A tryptophan on a target helix marks this binding site, which also takes in arginine-bearing strands and a hydrophobic stretch near the N-terminus. The target is the polyisoprenoid-binding protein YceI from Marivita, and the binder is a three-helix miniprotein of 69 residues.

Target sequence: MAVLSGLGFARALQKLCLGASLLAATVATATESGYVTLTLGNEQFELPLNAAHSDWTGSPGFAKVSILSRPTEVATWERFQSLRLAFDLLRTGATTPELSLLRRRDDAGFERWYGRSESGGLTVVITERSLNDTELTVSGSFTGTLGRSDNFGQTIDLSEPMPVSGRFEVTLLPIR

Starting binder sequence: NKEQRDESDQLYSEIFETAFKVGIPPEEALKLNAILNEPFESAEVYIEFQKKVLKILKKELAEKRAAEQ

All structures and effects on binding described here come from computation and remain to be checked by experiment. Each mutant is made from, and compared with, the incumbent, meaning the best design up to that point. Substitutions are always in the binder.

## Mutant 1: F16M

F16, in binder helix 1, rests against target W77 and F110. With methionine in its place, the modelled interaction gets stronger. M16 keeps both aromatic partners, while binder K2 loses its salt bridge to target E98 and binder F20 loses contact with target W77. A flexible side chain may fit the two rings more easily, although the contacts alone do not explain the gain. F16M is carried forward.

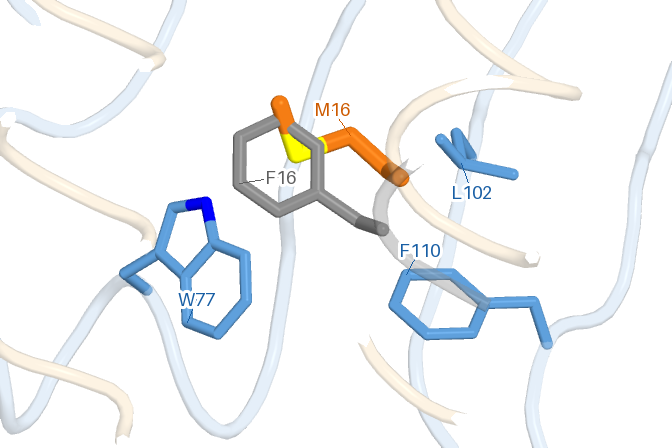
F16M beside target W77, L102 and F110, with the old side chain in gray, the new one in orange and target residues in blue. Throughout, dashed lines are the polar contacts of just the one model drawn; the text follows the consensus of the predictions, so the two can differ.

## Mutant 2: Y46N

Y46, in binder helix 3, lies against target H53. Asparagine leaves predicted affinity about the same. N46 only grazes the histidine, but binder F40 now contacts it and may compensate for the missing ring. The incumbent keeps Y46.

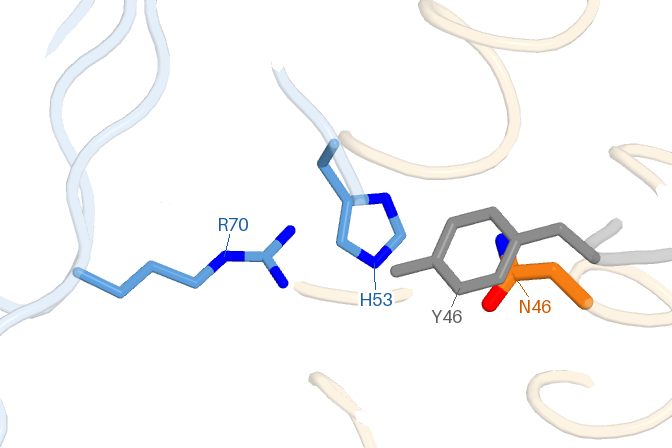
Y46N with target H53 and R70.

## Mutant 3: E14L

E14, in binder helix 1, makes only marginal contact with target R112. Substituting leucine gives a predicted gain. L14 settles against target F152, and the salt bridge from binder K2 to target E98 returns. The likely benefit is that an underused charge gives way to a nonpolar group able to cover an aromatic surface. E14L joins F16M in the incumbent.

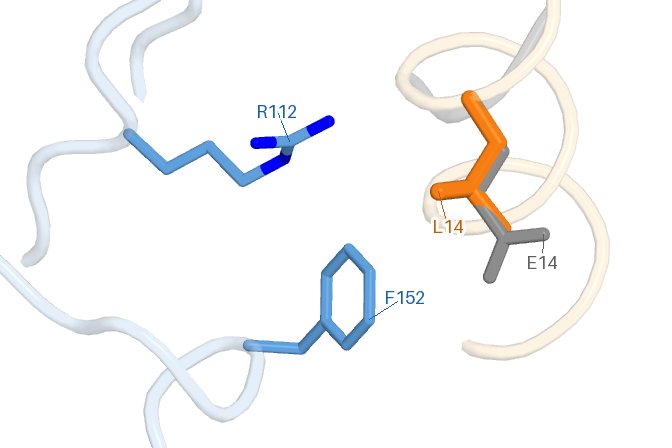
E14L with target R112 and F152.

## Mutant 4: I24V+P26K

Binder I24, in the loop after helix 1, touches target F9, and binder P26, in helix 2, touches target E78. With both substitutions, the modelled interface improves. V24 retains its partner and K26 forms a salt bridge with target E78. Binder K52 and I56 gain contacts with target L16 and F9, respectively, while binder S13 and N33 lose theirs with target L102 and P71. Charge pairing is a plausible cause, but neither substitution is tested alone. Both are carried forward.

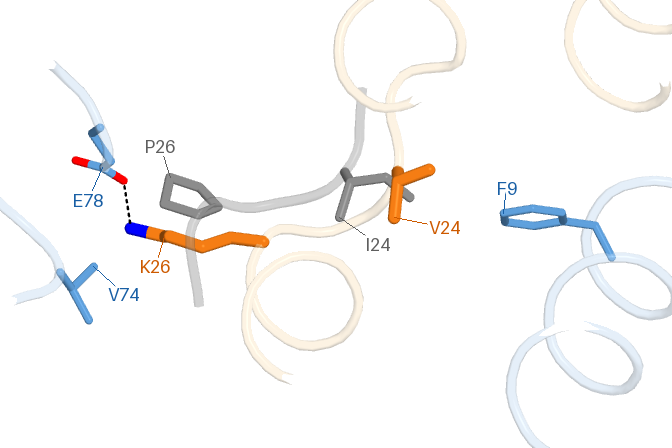
I24V+P26K with target F9, V74 and E78.

## Mutant 5: E17K

E17, in binder helix 1, leans on target F110 and forms a salt bridge with target R112. Reversing its charge produces a large predicted loss. K17 makes neither interaction and puts a positive charge near the arginine. Hydrogen bonds from binder S13 to target R112 and from binder N37 to target R70 also disappear. Exchanging attraction for repulsion probably accounts for much of the effect. The incumbent stands.

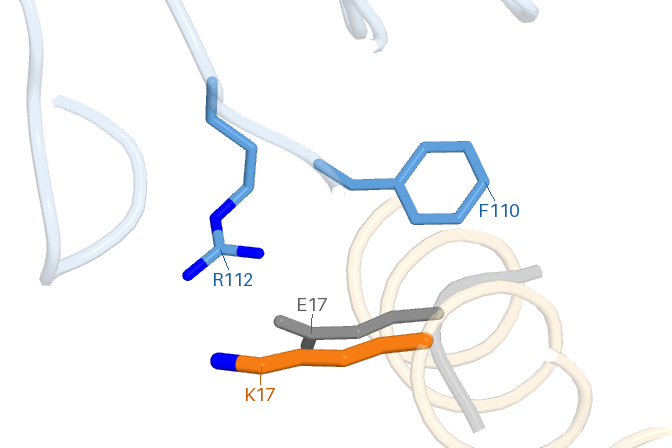
E17K with target F110 and R112.

## Mutant 6: E17L+I56M

Here leucine replaces binder E17, the partner of target F110 and R112, and methionine replaces I56 in binder helix 3, which contacts target F9, A12 and L16. The modelled interaction gets weaker. These nonpolar contacts survive, but the salt bridge to target R112 is gone, as is the hydrogen bond from binder N37 to target R70. Together with E17K, this suggests that position 17 needs its negative charge, although I56M may contribute. Neither substitution is kept.

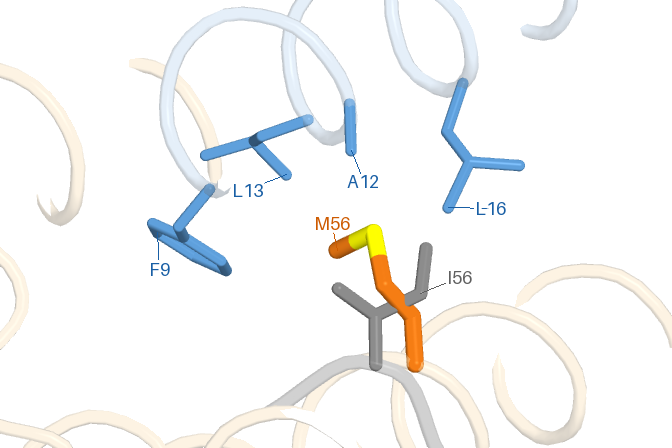
I56M with target F9, A12, L13 and L16.

## Mutant 7: R5L+Y12Q

In binder helix 1, R5 forms a salt bridge with target D55, hydrogen-bonds to target S66 and lies along target R84. Binder Y12 contacts target R70, S82 and L102. When both are replaced, the modelled interface deteriorates sharply. L5 retains only target R84, and Q12 only target R70. Leucine cannot supply the polar bonds and glutamine offers less surface than tyrosine, so either or both may be responsible. The incumbent is unchanged.

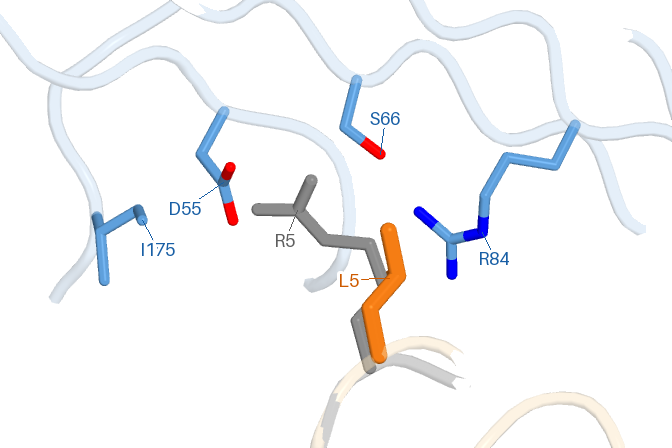
R5L with target D55, S66, R84 and I175.

## Mutant 8: E60A

E60, in binder helix 3, sits against target F9. Trimming it to alanine has no appreciable effect on predicted affinity. A60 leaves the phenylalanine and merely brushes target L4, suggesting that the glutamate contributes little at this hydrophobic patch. The substitution is not adopted.

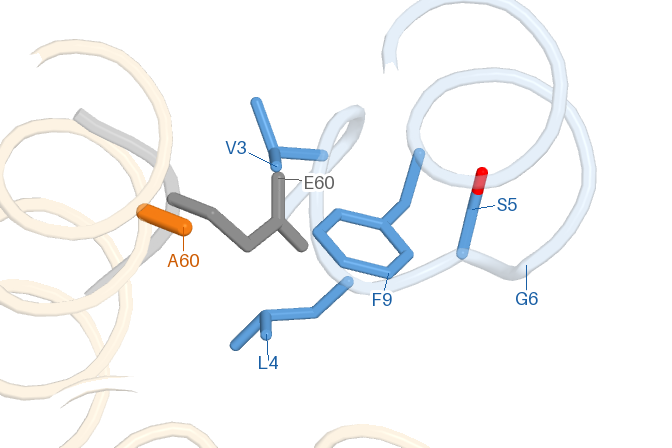
E60A with target L4, S5, G6 and F9.

## Mutant 9: Q10R+Y12K

In binder helix 1, Q10 touches target F152, while Y12 spans target R70, S82 and L102. The double mutant is predicted to bind about as well as the incumbent, which stays. R10 still meets target F152, whereas K12 keeps only target R70 and approaches the like charge of target R84. Binder N33 gains hydrogen bonds to target R70 and the P71 backbone, perhaps offsetting these costs and the lost bond between binder L36 and target H53.

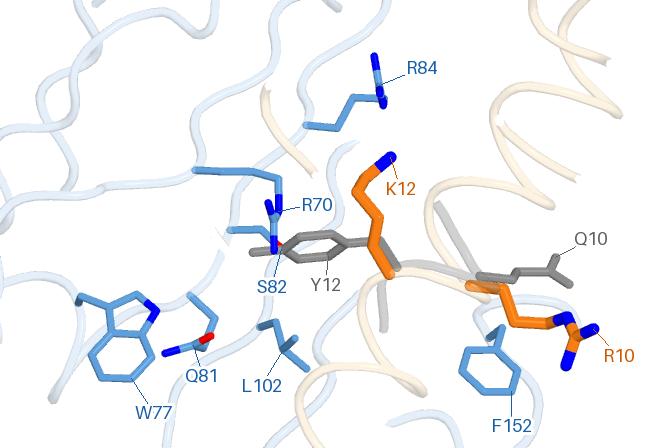
Q10R+Y12K with target R70, S82, R84, L102 and F152.

## Mutant 10: F20Q

The ring of F20, in binder helix 1, contacts target R104 and F110. With glutamine, the modelled interaction holds roughly steady. Q20 keeps only target F110, while binder S13 and F49 pick up target L102 and C17, respectively. The ring appears dispensable, but with no gain the incumbent retains it.

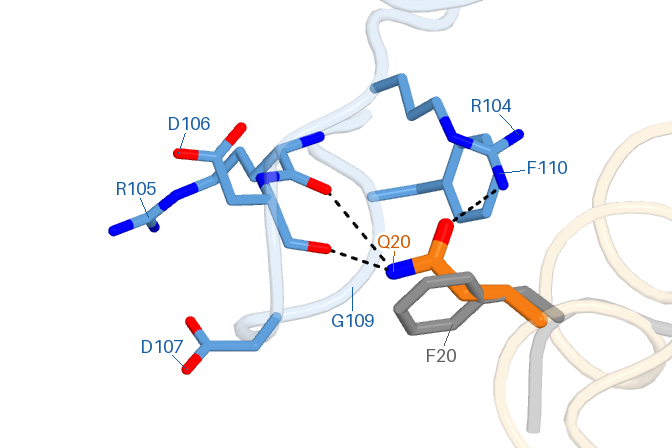
F20Q with target R104, D106, G109 and F110.

## Mutant 11: Y46W+E60F

Both substitutions enlarge side chains in binder helix 3, where Y46 meets target H53 and E60 meets target F9. The pair is expected to reduce affinity. W46 stays on the histidine, and F60 reaches target L4, F9 and A12. However, binder L36 and N37 lose hydrogen bonds to target H53 and R70, and binder F40 parts from target A20. Added bulk may shift the segment leading into helix 3, though the effect cannot be assigned to either substitution. Both are dropped.

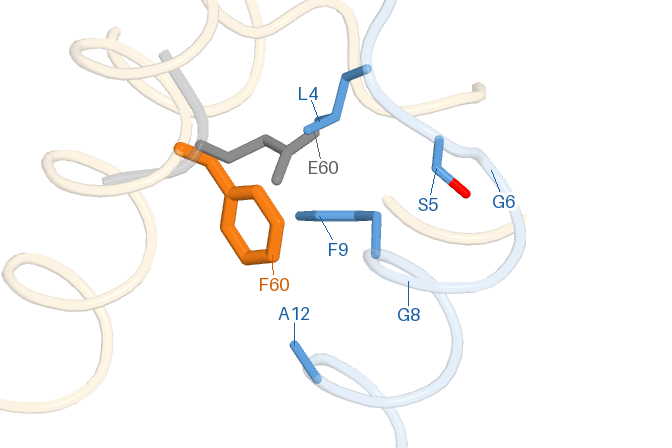
E60F with target L4, F9 and A12.

## Mutant 12: S13A

S13, in binder helix 1, hydrogen-bonds to target R112 through both side chain and backbone. Alanine brings neither a clear predicted gain nor a loss. A13 gives up those bonds and contacts target L102, so the bonds may be worth little, or nonpolar contact may replace them. The incumbent keeps serine.

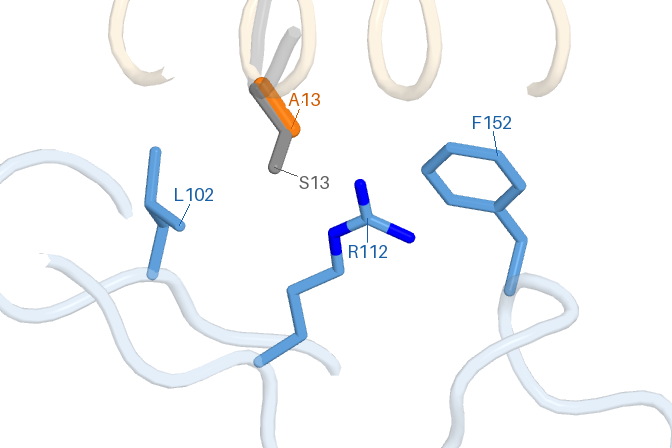
S13A with target L102, R112 and F152.

## Mutant 13: R5Q

This mutant alters only binder R5, which pairs with target D55, hydrogen-bonds to target S66 and adjoins target R84. Predicted affinity is essentially unchanged. Q5 hydrogen-bonds to both D55 and S66 and still touches R84, now without a like charge. Polar bonding therefore seems sufficient here without a salt bridge, an option that leucine lacks in mutant 7. R5 stays in the incumbent.

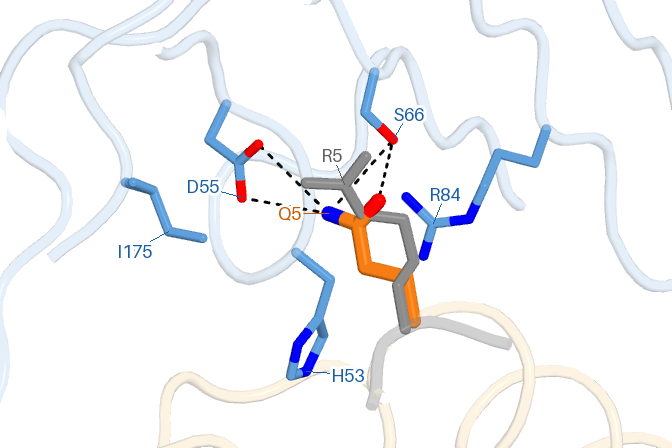
R5Q with target D55, S66 and R84.

## Mutant 14: L30Y

L30, in binder helix 2, nestles against target V74 and W77. With tyrosine, the modelled interface is about as favorable as before. Y30 keeps both partners, reaches target E73 and hydrogen-bonds to the backbone of target T72. Binder N37 meanwhile loses a hydrogen bond to target N50, so the changes may cancel. The incumbent is retained.

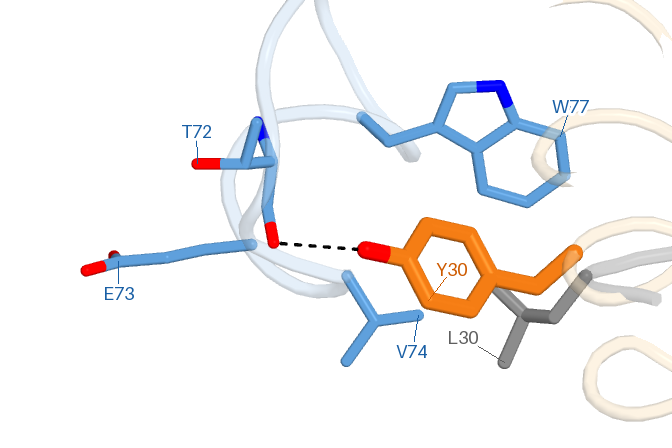
L30Y with target T72, E73, V74 and W77.

## Mutant 15: A29I

A29, also in binder helix 2, presents its methyl group to target W77. Isoleucine is expected to leave affinity much as it is. I29 contacts the same tryptophan, to which binder Y12 gains a hydrogen bond. The position apparently has room for a larger side chain without profiting from it, and alanine stays.

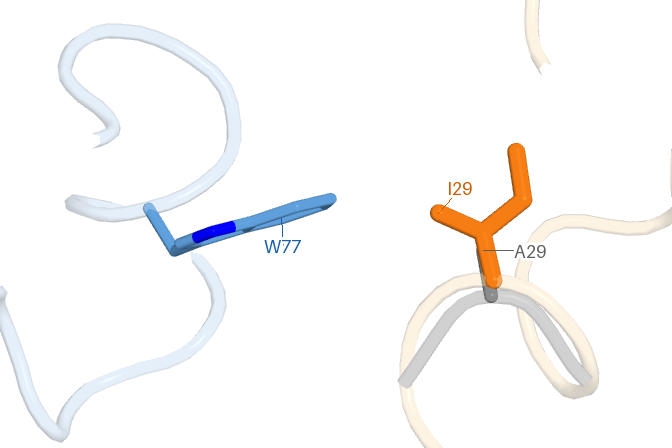
A29I with target W77.

## Mutant 16: Q10L+E38V

Binder Q10, in helix 1, contacts target F152, and binder E38, in the loop after helix 2, hydrogen-bonds through its backbone to target H53. On substituting both, the modelled interaction gets much weaker. Both contacts persist, and V38 adds target A20 and L23. Elsewhere, however, binder R5 loses its bonds to target D55 and S66, and binder S13 its backbone bond to target R112. The binder may shift at the expense of its polar contacts, but neither substitution is isolated as the cause. Neither is kept.

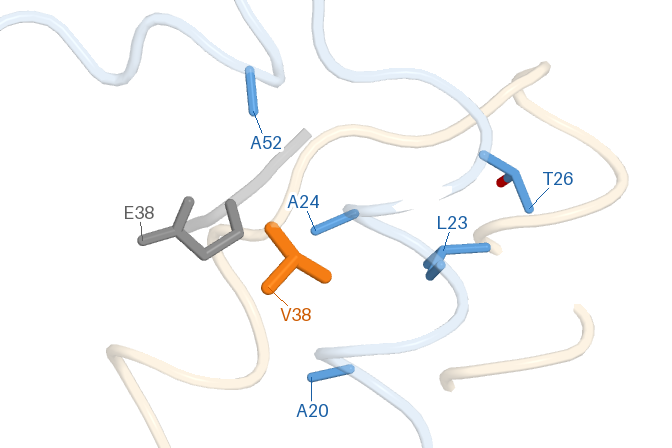
E38V with target A20, L23, A24 and A52.

## The final design and the target's preferences

The best design is mutant 4, which carries E14L+F16M+I24V+P26K. It shows a large predicted gain over the start, and its interface is modelled with confidence.

Final binder sequence: NKEQRDESDQLYSLIMETAFKVGVPKEEALKLNAILNEPFESAEVYIEFQKKVLKILKKELAEKRAAEQ

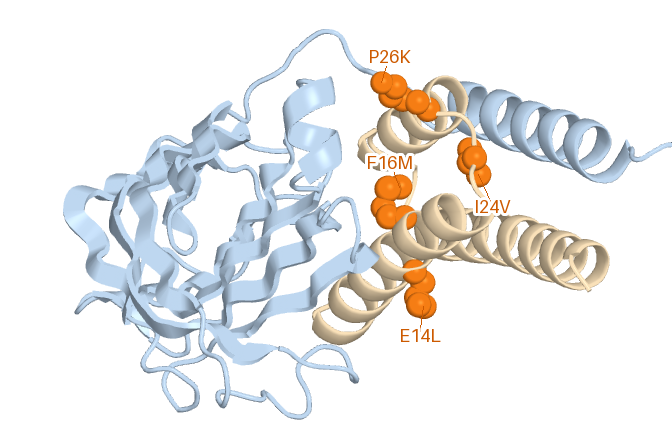
The final complex, with the target in pale blue, the binder in pale orange and side chains that differ from the start as orange spheres.

The predictions favor a binder that covers the target's aromatic residues while satisfying the charges beside them. In binder helix 1, this means leucine at 14 against target F152, methionine at 16 against target W77 and F110, and an acidic residue at 17 for target R112. Position 5 suits a hydrogen-bond donor, arginine or glutamine, facing target D55 and S66. Valine at 24 and lysine at 26 are favored as a pair, facing target F9 and E78.

The modelled interface also rests on positions that are never varied. Binder D9 pairs with target R84, binder L36 and N37 hydrogen-bond to the target's N50, H53 and R70 cluster, and binder F49, V53 and L57 cover the target's hydrophobic N-terminal stretch. Single substitutions at binder positions 13, 20, 29, 30, 46 and 60 are tolerated without predicted benefit.

The predictions argue most directly against a positive charge at binder position 17. They also disfavor E17L+I56M and R5L+Y12Q, which strip away polar partners, and Y46W+E60F and Q10L+E38V, which add hydrophobic contact while disturbing hydrogen bonds elsewhere.